# Mutations in a minibinder against a Kocuria SRPBCC family protein

The site on this SRPBCC family protein from Kocuria posed a mixed chemical problem. It combined aliphatic side chains, prolines and a tryptophan with a helix bearing several arginines, so a binder had to cover nonpolar surface while accommodating charged groups that prefer to stay hydrated. All structures and effects on binding were computed, not measured.

Target sequence: MDMTVTRTGPARPADVWAHYEQLDLWSTWAPHLTRVRSDVRTLRPGAEGTVTAVGLIPVPFWVLTVQPSLWRWSWRVRLGPVALLLEHDVAPAAGGGCRAGITVHGPAPVLLAYRPLMSWALRRLVRVTTPG

Starting design, a helical minibinder of 93 residues: NLLEFLVKVYAEFAAFYRYLLDKAESGDILSKEEIKELVEQFEAEVDDFLDDFKKYSNEEEDKEFAERFLENMKKLVKIFADDYLEELEEEKQ

In the starting model, binder helix 1 lay against the target helix containing A113, P116, L117 and W120. Binder helix 3 ran from target L56 and V54, past P31, H32 and W120, to R123, R124 and R127. Each variant was made from the best design so far.

## F13I

Versus the starting design, F13I was predicted to bind far worse. F13, on binder helix 1, had rested against target L117 and W120, whereas the variant could not be placed reliably on the target. Isoleucine is also hydrophobic, but it is smaller and branched near the backbone, and probably could not replace the broad face of the ring. F13 was retained.

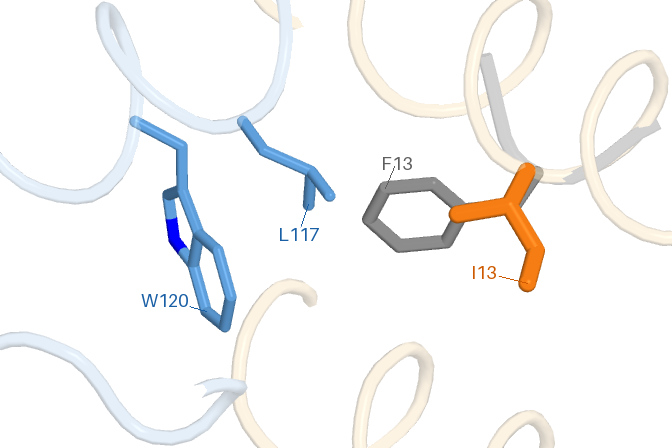
F13I is shown with target L117 and W120, with the old side chain in gray, the new one in orange and target residues in blue. Dashes in these pictures mark polar contacts in a single prediction; the text follows the consensus of the predictions, so the two can differ.

## R68Y

For the binder carrying R68Y, predicted association was strongly disfavored relative to the starting design. R68, on binder helix 3, had lain against target L56, and the model found no dependable arrangement with tyrosine. Arginine can offer its methylene groups to a leucine while keeping its charge in water, which a rigid ring may have been unable to mimic. The mutation was discarded.

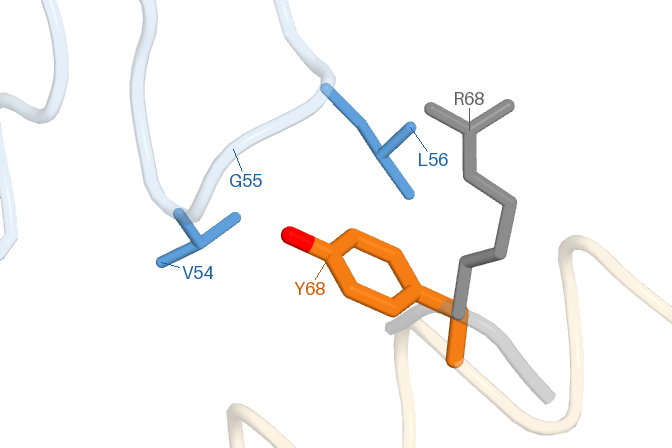
R68Y is shown beside target V54, G55 and L56.

## L76Q

With L76Q, computed binding came out much weaker than for the starting design. L76, on binder helix 3, had nestled among target P31, H32, V54 and W120. The variant's position on the target was too uncertain to assign contacts. Glutamine would presumably have paid to dehydrate its amide in these largely nonpolar surroundings, and leucine stayed.

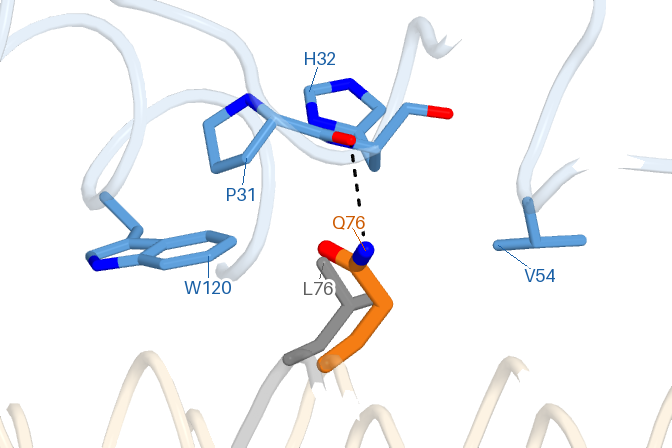
L76Q is shown among target P31, H32, V54 and W120.

## A24R

Versus the starting design, A24R was predicted to bind better. A24, on binder helix 1, had made no consistent contact, while the new arginine lay near target R123. Binder Y17 also lost its hydrogen bond to the backbone of target W120. Neither neighboring positive charges nor a lost hydrogen bond would ordinarily help, so the contacts did not explain the gain. The variant became the best design so far.

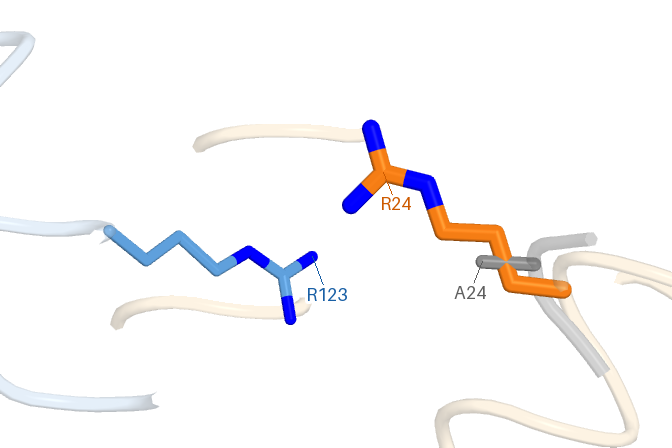
A24R is shown with target R123.

## E40D

For the binder carrying E40D, modelled association was on par with the best design so far. Position 40, on binder helix 2, did not engage the target with either residue. Shortening a side chain away from the interface while preserving its charge apparently mattered little, and the mutation was not carried forward.

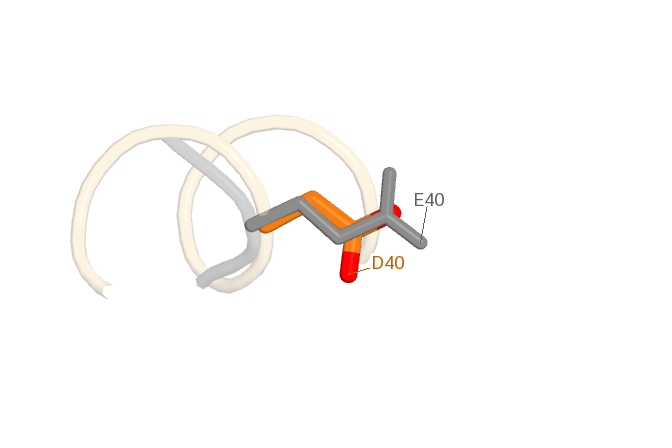
E40D is shown with no target residue near enough to be drawn.

## Y10A

With Y10A, predicted binding came out weaker than for the best design so far. Y10, on binder helix 1, had hydrogen-bonded to the backbone of target A113 and leaned against A113 and L117. Alanine only grazed A113.

Elsewhere, binder F13 and F69 gained contact with target P116 and I57, respectively, and binder Y17 hydrogen-bonded to target S119, while binder I79 lost target P31. These adjustments seemingly failed to compensate for the missing ring and hydroxyl. Y10 was retained.

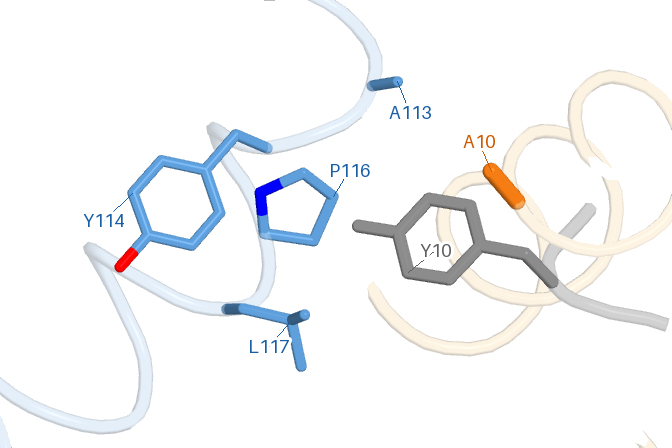
Y10A is shown with target A113, Y114, P116 and L117.

## Q41D

Versus the best design so far, Q41D was predicted to bind about equally well. Neither residue at this position on binder helix 2 had a lasting contact with the target. The added negative charge was probably too remote to benefit from the target's arginines, and it was not kept.

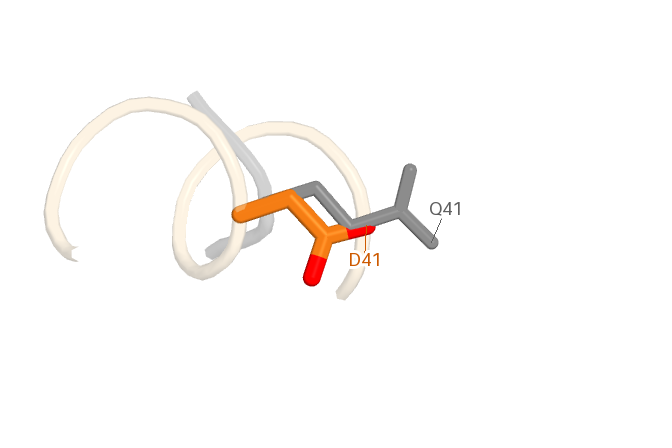
Q41D is shown without target residues, none being close enough to draw.

## E87L

For the binder carrying E87L, computed association was strongly disfavored relative to the best design so far. In that design, E87 on binder helix 3 formed salt bridges with target R123 and R127. Leucine made no persistent contact, and the binder shifted on the target. This suggested that the carboxylate had helped hold helix 3 in register with the arginines, a role unavailable to a hydrocarbon side chain. E87 stayed.

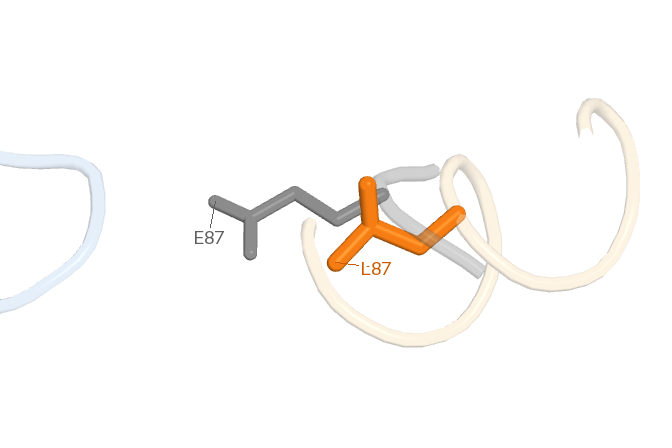
E87L is shown with the old binder superimposed on the new pose and no target residue near enough to be drawn.

## Y10K

With Y10K, modelled binding came out much weaker than for the best design so far. Binder Y10 had engaged target A113 and L117, but the lysine variant gave no trustworthy model of the complex. Like alanine, lysine removed the aromatic ring. Its larger penalty may have reflected the further cost of bringing a charge to a nonpolar patch. The mutation was discarded.

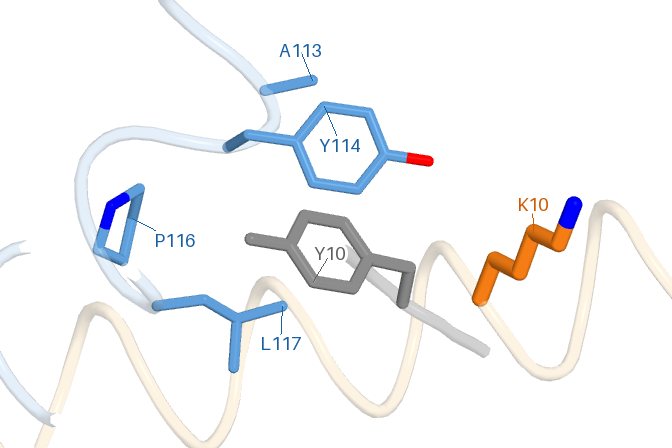
Y10K is shown with target A113, Y114, P116 and L117.

## I79W

Versus the best design so far, I79W was predicted to bind worse. I79, on binder helix 3, had touched target P31 and W120. Tryptophan kept those partners and also reached target R124, but binder L76 lost contact with target H32. The bulky indole may have disturbed the fit one helical turn away, outweighing its extra reach. I79 was retained.

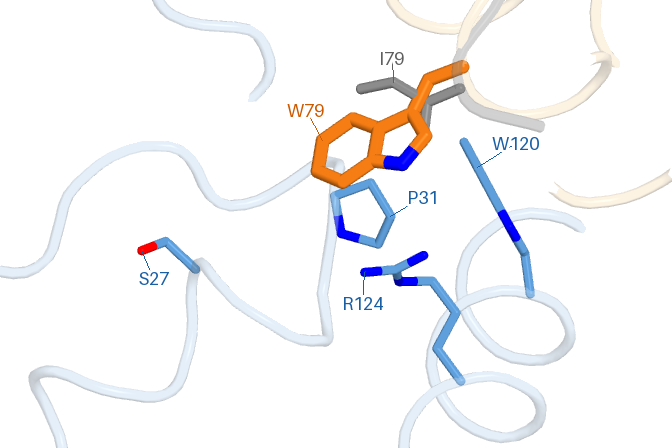
I79W is shown with target S27, P31, W120 and R124.

## A14S

For the binder carrying A14S, predicted association was on par with the best design so far. A14, on binder helix 1, had no regular target partner, and serine merely brushed target P116. The added hydroxyl formed no hydrogen bond across the interface, consistent with the neutral result. The mutation was not carried forward.

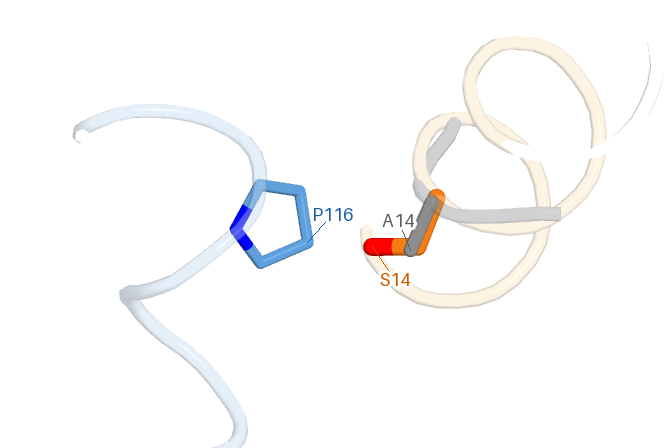
A14S is shown beside target P116.

## Y17I

With Y17I, computed binding came out much stronger than for the best design so far. In that design, Y17 on binder helix 1 rested only against target P116, whereas isoleucine met both P116 and W120. Binder F69 also gained contact with target I57, while binder Y10 lost target L117. The more compact side chain may have let the binder settle more favorably across the site. The variant, carrying Y17I and A24R, became the best design so far.

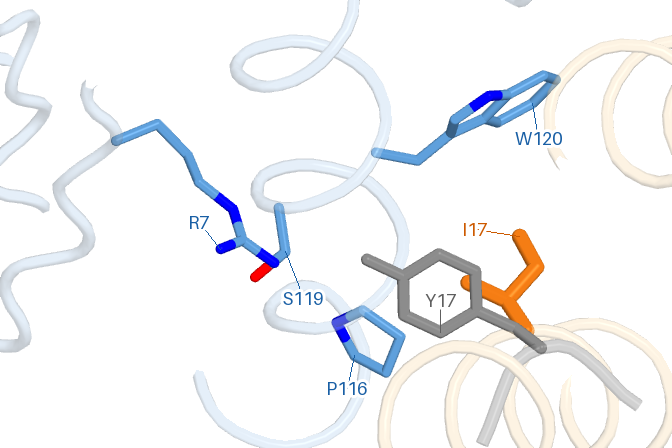
Y17I is shown with target R7, P116, S119 and W120.

## E90L

Versus the best design so far, E90L was predicted to bind about equally well. E90, near the end of binder helix 3, had formed a salt bridge with target R127, which leucine only skimmed. Peripheral ion pairs often contribute little because water competes for both partners, and this may have distinguished E90 from E87. The mutation was not kept.

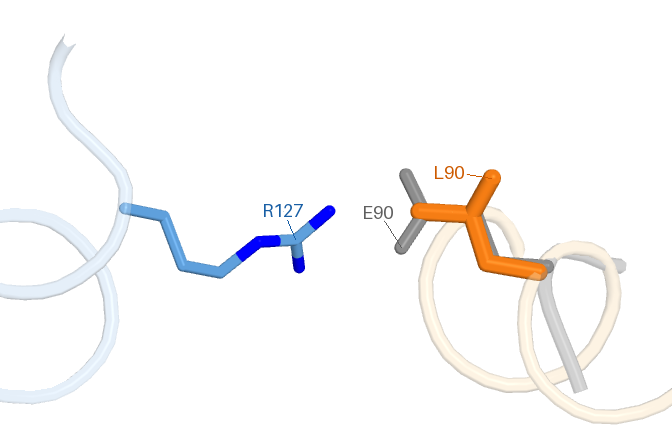
E90L is shown with target R127.

## L21V

For the binder carrying L21V, modelled association was on par with the best design so far. L21, on binder helix 1, had lain against target R123. The shorter valine no longer reached the target, and binder I17 lost contact with target W120. Neither contact therefore appeared essential, and the mutation was not carried forward.

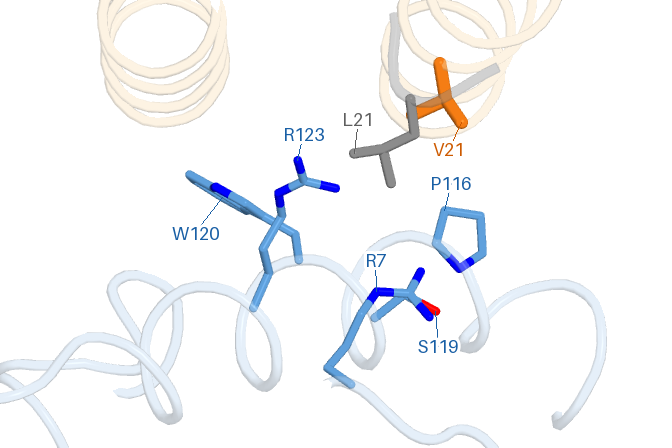
L21V is shown with target R7, P116, S119, W120 and R123.

## L21E

With L21E, predicted binding came out stronger than for the best design so far. Glutamate made only glancing contact with target R123, against which leucine had rested, and binder I17 again lost target W120.

Because valine had given up similar contacts without benefit, the negative charge was a plausible source of the gain. It may have complemented the target's arginines or eased repulsion between binder R24 and target R123, although no salt bridge to the target was seen. The variant, carrying Y17I, L21E and A24R, became the best design so far.

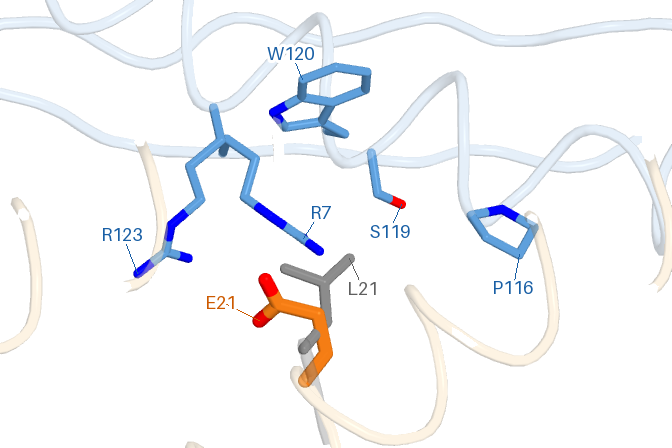
L21E is shown with target R7, P116, S119, W120 and R123.

## I17Y

Versus the best design so far, the reversion I17Y was predicted to bind worse. Binder I17 had touched only target P116, whereas tyrosine reached W120 as well. Binder Y10 regained target L117, but binder F69 lost target I57.

Isoleucine was thus favored in both backgrounds, whichever residue touched target W120, so that contact could not explain the preference. The contact between binder F69 and target I57 accompanied isoleucine in both comparisons and may have marked a better overall fit, although it had not rescued Y10A. I17 was retained.

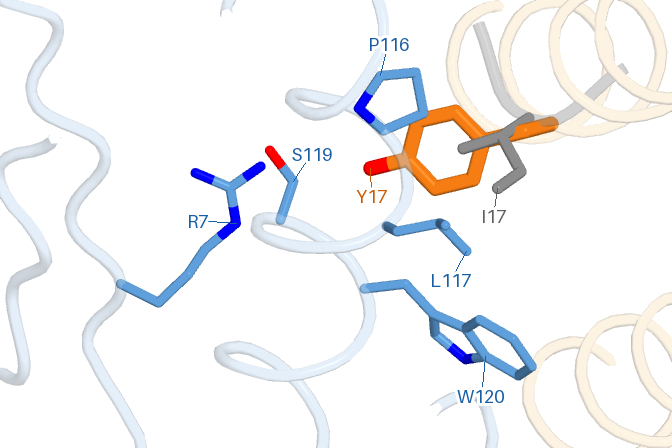
I17Y is shown with target R7, P116, L117, S119 and W120.

## Y17I, L21E and A24R together

The best design overall combined Y17I, L21E and A24R. It was predicted to bind far better than the starting design, and its interface was modelled with confidence. In that model, binder R18 also lay against target P116, and binder R24 touched target R123 despite their like charges.

Final sequence: NLLEFLVKVYAEFAAFIRYLEDKRESGDILSKEEIKELVEQFEAEVDDFLDDFKKYSNEEEDKEFAERFLENMKKLVKIFADDYLEELEEEKQ

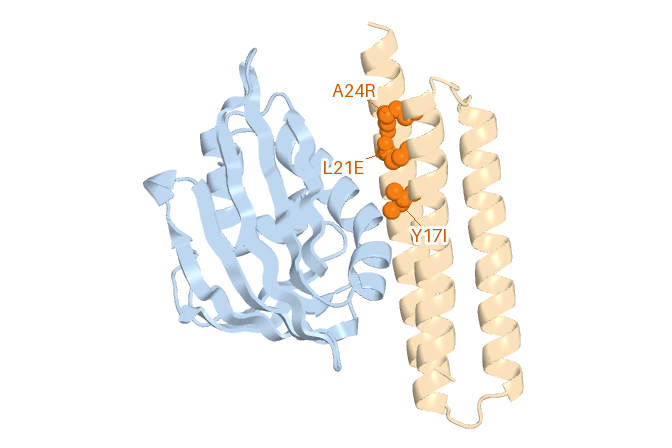
The final complex is shown with the target in pale blue, the binder in pale orange and the side chains that differ from the start as orange spheres.

## What the predictions favored

The predictions favored a closely fitted nonpolar center. On binder helix 1, this meant aromatic Y10 at target A113, aromatic F13 against target L117 and W120, and a compact isoleucine at position 17 against target P116. On binder helix 3, it meant aliphatic L76 and I79 around target P31, with arginine preferred to tyrosine at position 68 beside target L56. Binder F65, F69, N72, M73, F80 and D83 also lined the interface but were not varied.

Near target R123, the predictions favored glutamate at binder positions 87 and 21 and, for unclear reasons, arginine at position 24. The substitutions tried at binder positions 14, 40, 41 and 90 made little difference. The changes to avoid in the binder were removing the rings at positions 10 and 13, placing a polar side chain at 76, adding aromatic bulk at 17 or 79, and giving up the negative charge at 87.